Researcher: The starting design is a nanobody against the ribonuclease P protein component from Bacteroidales, numbered sequentially rather than by an antibody scheme.

Target: MPASNKLSFRKEERLCSRKLIDKLFCGGVSRSMTAFPLRAIYLLIEEGTGGGKVQVLVSVPKKQLKLAVKRNRVKRQVREAYRRNKQILFDKLTPQKQLLIAFIWIDNQLHDSTNVQSKVVNLLNRIAERL

Starting design: QVQLVESGGGVVQAGGSLRLSCAASGSDFSKYVVAWYRQAPGNVRRLVAAISSDGDDTNYEDSVRGRFTISRDNAENTVSLQMNSLKPEDTAIYYCNVRFYSPEDDSLYDSWGQGTQVTVSS

Computed backbone of the complex, before any changes:
Amino acid sequence: MPASNKLSFRKEERLCSRKLIDKLFCGGVSRSMTAFPLRAIYLLIEEGTGGGKVQVLVSVPKKQLKLAVKRNRVKRQVREAYRRNKQILFDKLTPQKQLLIAFIWIDNQLHDSTNVQSKVVNLLNRIAERL
Amino acid sequence: QVQLVESGGGVVQAGGSLRLSCAASGSDFSKYVVAWYRQAPGNVRRLVAAISSDGDDTNYEDSVRGRFTISRDNAENTVSLQMNSLKPEDTAIYYCNVRFYSPEDDSLYDSWGQGTQVTVSS
Repeated sequence: MPASNKLSFRKEERLCSRKLIDKLFCGGVSRSMTAFPLRAIYLLIEEGTGGGKVQVLVSVPKKQLKLAVKRNRVKRQVREAYRRNKQILFDKLTPQKQLLIAFIWIDNQLHDSTNVQSKVVNLLNRIAERL
Repeated sequence: QVQLVESGGGVVQAGGSLRLSCAASGSDFSKYVVAWYRQAPGNVRRLVAAISSDGDDTNYEDSVRGRFTISRDNAENTVSLQMNSLKPEDTAIYYCNVRFYSPEDDSLYDSWGQGTQVTVSS
């Protein structure tokens, strides 16, 4: 079988399951951290629930950015930053675990791609330290 | 906008029981993950129990496992926390919290009640 592209962001890496989203947002076991303009919420779970080793949701609320073109730009920026840097997480994950992450935009303005990438990398390193 | 009302708090002797209720208005409660949190004086707000939107998954803080039971009645649009074998260390303000990720809005909705006091005396 061909190996997965390590820099890709495949459909199985997208967090879409309602049951997994419910688990991520049940407090007490999820962890939260901020690198403005992003907040990350993450949860480590046992493998066997389906989907990829790391599943990611990017949230850009309409109340923060009203124009869809701006929200889509932020989503692309965050997804690109994740795609390029996700190996930080994979180096630390054990075979029996899966990781769920939500990246949440918490500002009402756009930021340039260099700043977004810096903050995603900051969050990924901090998450990896706790795996 | 979801508005939450907690009820059922009060003063009770150690070993006693209380049942807290969280009722929602203005929205379909069955779509939310619902949780109870508590905050003792001088401490941060901590999770007590949570229940998934369909009711199939529950989670409890270790110190309340076996004593507290979270349940939901989606027909009545309510979530309850049955608290048995209460201890003085259970004394806190208890808050109902709801969370819902809306794919239509790409938004995380998070709402809190105003809290209800539970006091457990020796």

How does it sit?

Modeller: Every structure and outcome here is a model's prediction, with nothing measured by experiment. The binder lies against the target helix running from R18 to C26. Its V33 and A50 rest on target C26, S53 hydrogen-bonds to target D22, and D54 and D56 form salt bridges with target K19. In CDR3, R99 leans on target F25, Y101 on target I21 and L57, and L108 on target F25 and I104, while D106 pairs with target K75. This design is our first reference.

Researcher: In your view, does P103->E in CDR3 push predicted affinity up or down?

Modeller: Neither, it seems, so the reference stays. Proline only grazes target R18, and glutamate only grazes target C16 and I21. The new charge finds no steady partner.

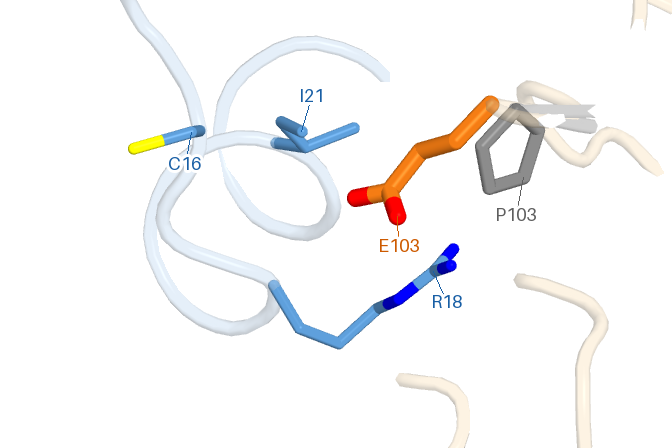
P103->E near target C16, R18 and I21, with the old side chain gray, the new one orange and target residues blue. The close-ups each come from a single predicted structure, whose polar contacts are dashed; the description keeps to bonds found in a majority of the models.

Researcher: Briefly: S107->E in CDR3 and binding?

Modeller: It improves predicted binding, and this mutant becomes the reference. Serine merely brushes target S59 and P61, whereas glutamate forms a salt bridge with target K63, the likely source of the gain. Binder Y101 also adds contacts with target F25 and S59, though CDR2 loosens its hold on target D22.

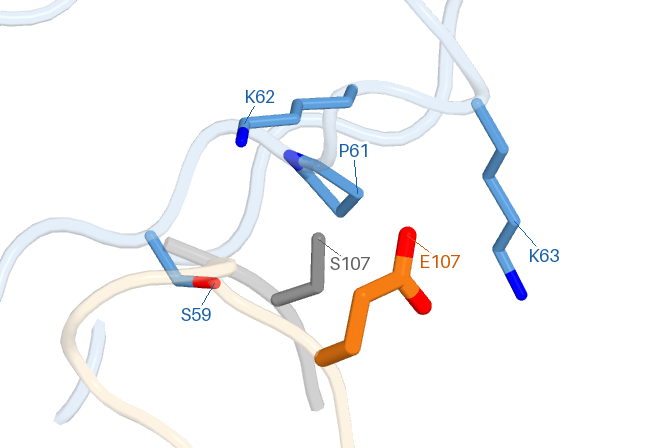
S107->E with target S59, P61, K62 and K63.

Researcher: If the binder carried E107->L, would its predicted binding get stronger?

Modeller: No, it is expected to weaken, so glutamate stays. Leucine loses the salt bridge to target K63 and makes no lasting contact. That suggests this lysine-bearing loop rewards charge more than bulk.

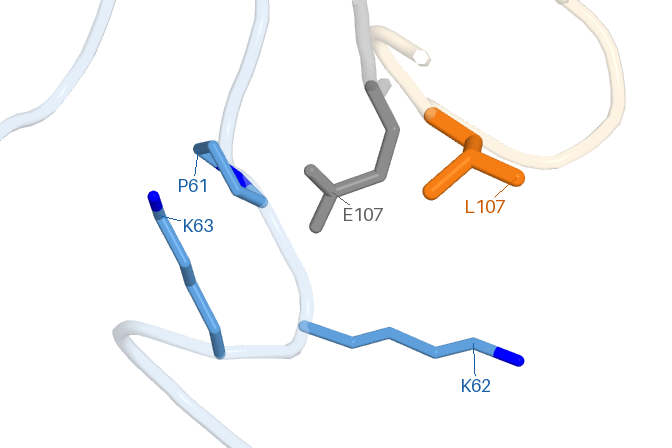
E107->L with target P61, K62 and K63.

Researcher: Does S53->Y + D106->R + L108->R reduce predicted affinity?

Modeller: Yes, it seems to decrease, and none is kept. In CDR2, the tyrosine lies against target R18 and K19, where serine skimmed target D22. In CDR3, R108 goes from light contact with target F25 and C26 to a hydrogen bond with the F25 backbone. R106 gives up aspartate's hydrogen bond to the target V60 backbone and turns the salt bridge with target K75 into a meeting of positive charges. That repulsion is a plausible cause, but the mutations aren't separated.

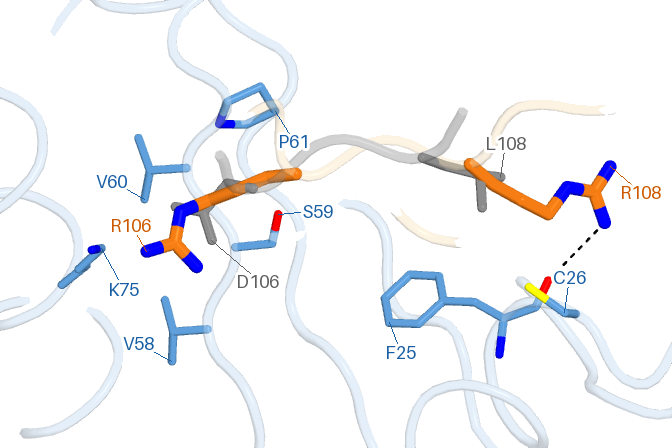
D106->R + L108->R with target F25, C26, V58, S59, V60, P61 and K75.

Researcher: Does R99->Y in CDR3 hurt binding?

Modeller: Yes, the predicted loss is large, and arginine stays. R99 rests against target C26 in the reference, but the mutant cannot be placed reliably on the target. A rigid ring may not fit where a flexible chain does, though there are no trustworthy contacts to confirm it.

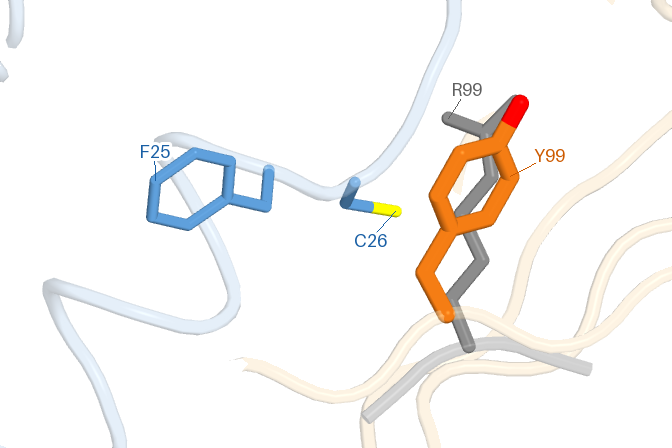
R99->Y with target F25 and C26.

Researcher: Relative to the reference, is the D57->S mutant predicted to be tighter or looser?

Modeller: Looser, so it is dropped. This CDR2 aspartate pairs with target K19, while serine holds nothing steadily. The binder shifts, gaining hydrogen bonds from S53 to target D22 but losing CDR3 contacts with target C26 and S59. The charge probably helps position it.

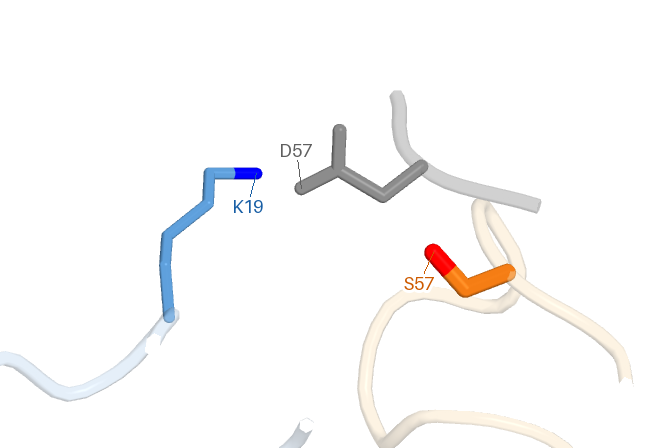
D57->S with target K19.

Researcher: Would you expect F100->H in CDR3 to push affinity up or down?

Modeller: Down, in the prediction, so phenylalanine stays. It lies against target R18, a contact the smaller, more polar histidine doesn't maintain. Its neighbours R99 and Y101 also lose contacts with target C26 and S59, respectively, so the ring may help support the loop.

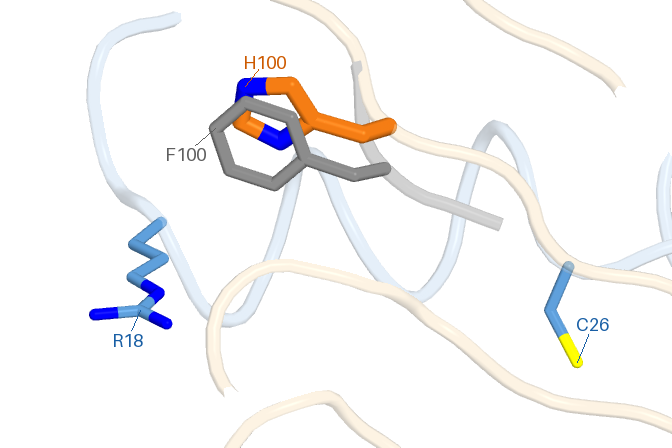
F100->H with target R18 and C26.

Researcher: And N59->K in CDR2, what does that do to binding?

Modeller: It impairs predicted binding and is set aside. Asparagine lightly touches target G27 and V29. Lysine sits more firmly on V29, but binder L47 leaves target G28, and D106 loses its hydrogen bond to target V60. Extra positive charge may be unwelcome against this basic target.

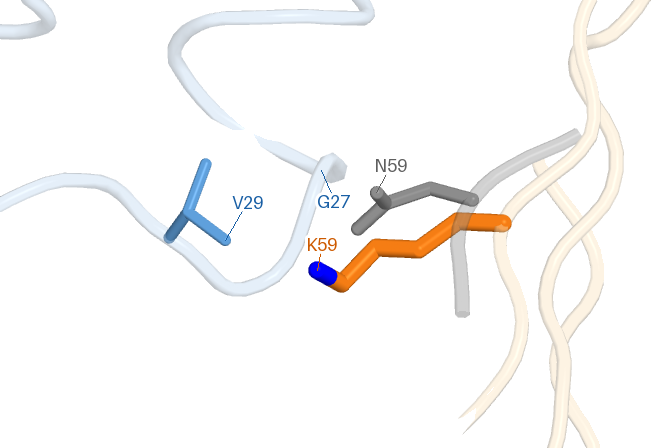
N59->K with target G27 and V29.

Researcher: With E107->D, would predicted binding get stronger?

Modeller: No, it would stay about the same, and we keep glutamate. Aspartate preserves the salt bridge to target K63 and also meets target P61. Alongside serine and leucine, this suggests that the negative charge matters more than its reach.

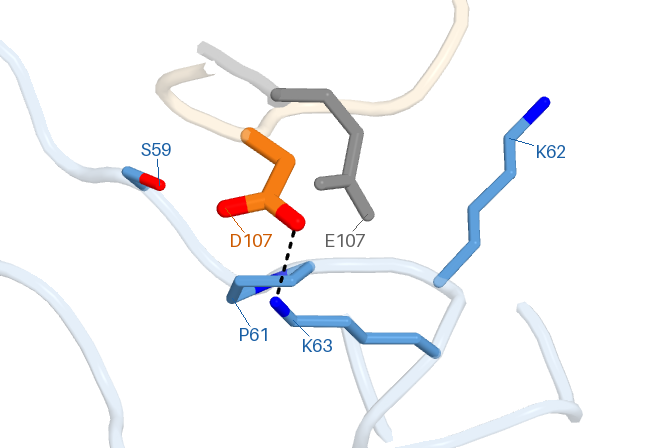
E107->D with target S59, P61, K62 and K63.

Researcher: Does D56->E in CDR2 reduce affinity?

Modeller: Yes, computed affinity seems to fall, so aspartate stays. It makes only glancing contact with target K19 in this reference, whereas glutamate forms a salt bridge there. The contacts don't explain the loss, and an added salt bridge evidently guarantees nothing.

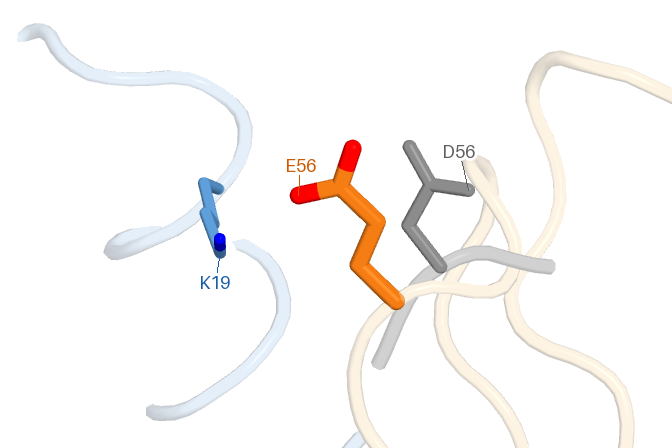
D56->E with target K19.

Researcher: Does A50->D + Y101->L + P103->T hurt binding?

Modeller: Yes, severely in the prediction, and all are discarded. No dependable binding arrangement emerges. In the reference, A50 in CDR2 just reaches target G27, and P103 skims target R18 and I21. Y101 does much more, lying against target I21, F25 and L57 and hydrogen-bonding to target R18 and S59. Its replacement is the obvious suspect, but this mutant alone can't assign blame.

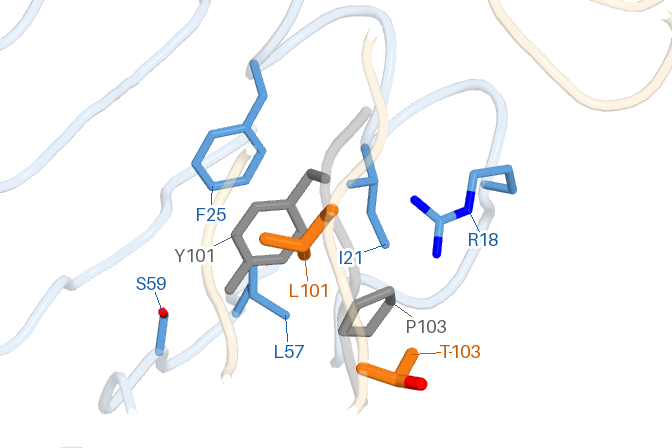
Y101->L + P103->T with target R18, I21, F25, L57 and S59.

Researcher: Is the D106->E mutant predicted to bind more tightly or more loosely than the reference?

Modeller: More tightly, making it the new reference. Like aspartate, glutamate pairs with target K75 and hydrogen-bonds to the target V60 backbone. Its own backbone now also bonds to target S59. The longer side chain may let the loop settle against that strand while keeping the charges paired.

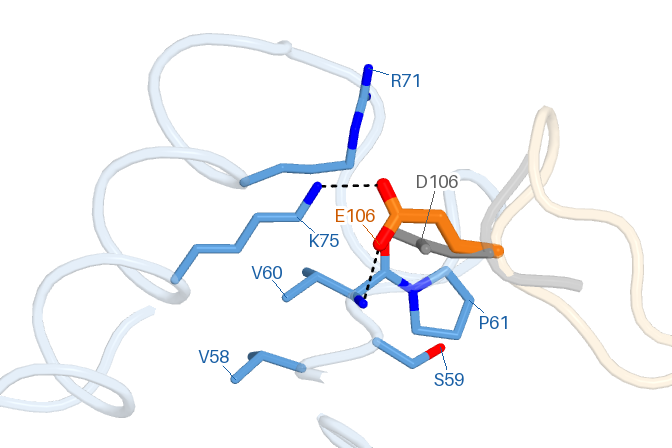
D106->E with target V58, S59, V60, P61, R71 and K75.

Researcher: What about P103->L: does predicted affinity go up or down?

Modeller: Neither, apparently, so proline stays. Leucine trades a faint contact with target R18 for firmer ones with target C16 and I21. The binder shifts, bringing A50 onto target C26 but taking Y101 off target F25, so gains and losses may cancel.

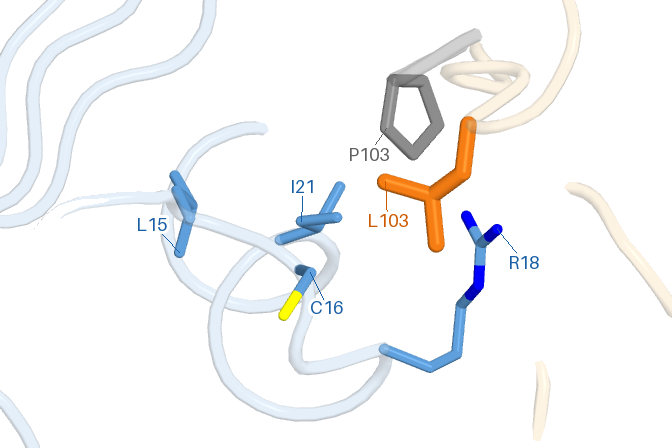
P103->L with target L15, C16, R18 and I21, the old binder laid onto the new pose.

Researcher: Briefly: Y101->L alone and binding?

Modeller: It greatly impairs predicted binding, and tyrosine stays. Leucine still meets target F25 and L57, but loses target I21 and the hydrogen bonds to target R18 and S59. This site seems to need a broad ring with a polar tip. The mutation could by itself account for the earlier loss with A50->D and P103->T.

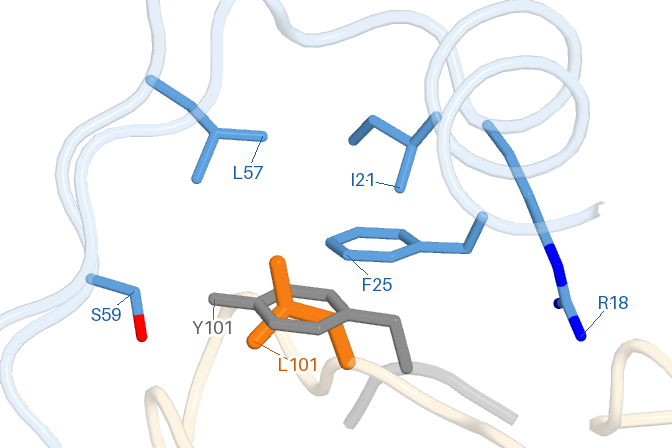
Y101->L with target R18, I21, F25, L57 and S59.

Researcher: If the binder carried K31->L + P103->L + L108->I, would predicted binding get stronger?

Modeller: Yes, it would, and this becomes the reference. In CDR1, L31 grazes target R18, where lysine had no steady contact. L103 moves from proline's light touch on target R18 to rest on target C16. Where L108 only skimmed target F25 and C26, isoleucine nestles against target F25, S59 and I104, with its backbone hydrogen-bonded to S59. The binder shifts too, bringing V33 onto target F25. I108 shows the richest new contacts and P103->L alone was neutral, but the gain belongs to the combination.

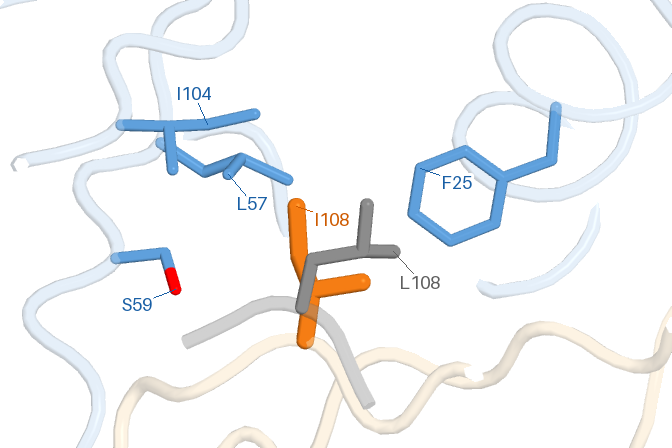
L108->I with target F25, L57, S59 and I104, the old binder laid onto the new pose.

Researcher: Does I108->Q reduce affinity?

Modeller: Yes, computed affinity drops sharply, so isoleucine stays. Glutamine keeps contact with target F25 and the backbone hydrogen bond to target S59, but no longer fits snugly against S59 or target I104. A polar amide is probably a poor match for this largely hydrophobic patch.

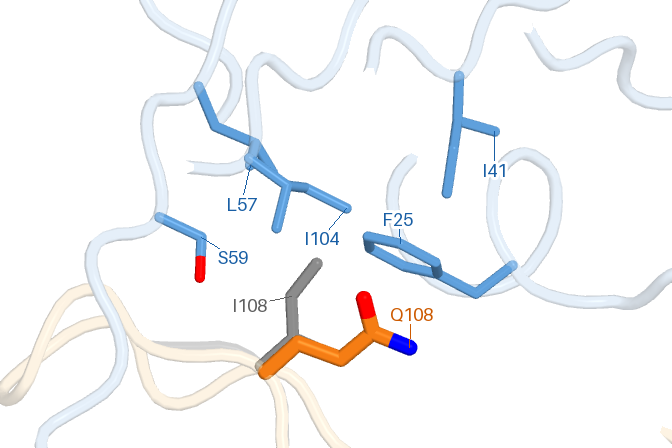
I108->Q with target F25, I41, L57, S59 and I104.

Researcher: Does D56->S hurt binding?

Modeller: No, predicted binding is essentially unchanged, and the reference stands. Aspartate forms a salt bridge with target K19 in this reference, and serine hardly reaches it. The bridge seems dispensable, perhaps because binder D54 also pairs with K19.

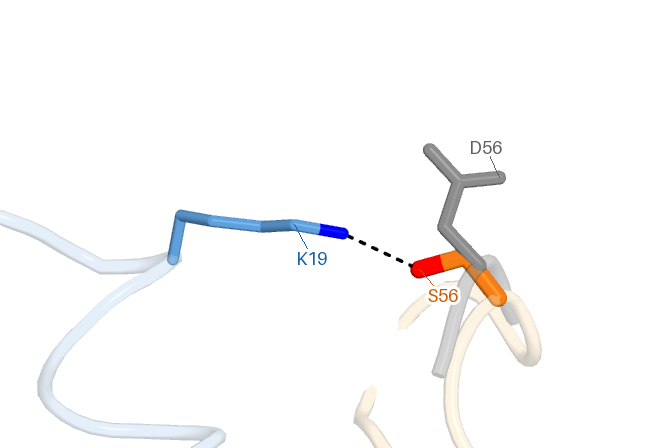
D56->S with target K19.

Researcher: Which design comes out best overall?

Modeller: The one carrying K31->L + P103->L + D106->E + S107->E + L108->I. It is predicted to bind far better than the start, with a confidently modelled interface.

Final design: QVQLVESGGGVVQAGGSLRLSCAASGSDFSLYVVAWYRQAPGNVRRLVAAISSDGDDTNYEDSVRGRFTISRDNAENTVSLQMNSLKPEDTAIYYCNVRFYSLEDEEIYDSWGQGTQVTVSS

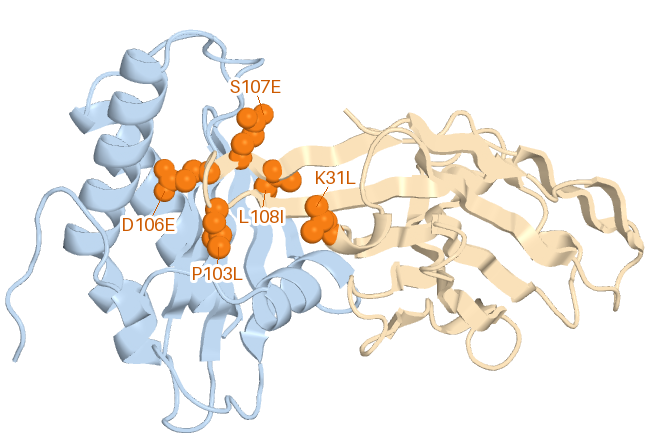
The whole final complex, with the target pale blue, the binder pale orange and side chains that differ from the start as orange spheres.

Researcher: So what does this target want from a binder?

Modeller: The predictions favor a hydrophobic centre flanked by acidic side chains. At the centre, binder Y101 covers target I21, F25 and L57, and I108 fits against target F25 and I104. Tyrosine and isoleucine are the preferred choices there, with R99 and F100 retained beside them and V33 and A50 resting on the target helix.

On one flank, the predictions favor glutamate at binder 106, which pairs with target K75 and R79 in the final design, and either acid at 107. E107 ends up against target P61 and the K62 backbone, so its earlier bridge to K63 depends on the pose. On the other flank, binder D57 is worth keeping, now paired with target K23, while D54 pairs with target K19 and S53 hydrogen-bonds to target D22. Binder 103 tolerates glutamate or leucine, and 56 tolerates serine but not glutamate.

The predictions argue against leucine at binder 101, glutamine at 108, tyrosine at 99, histidine at 100, lysine at 59, and removing the charge at 57 or 107. Positive charge facing target K75 also looks unfavorable, though it appears only alongside other mutations.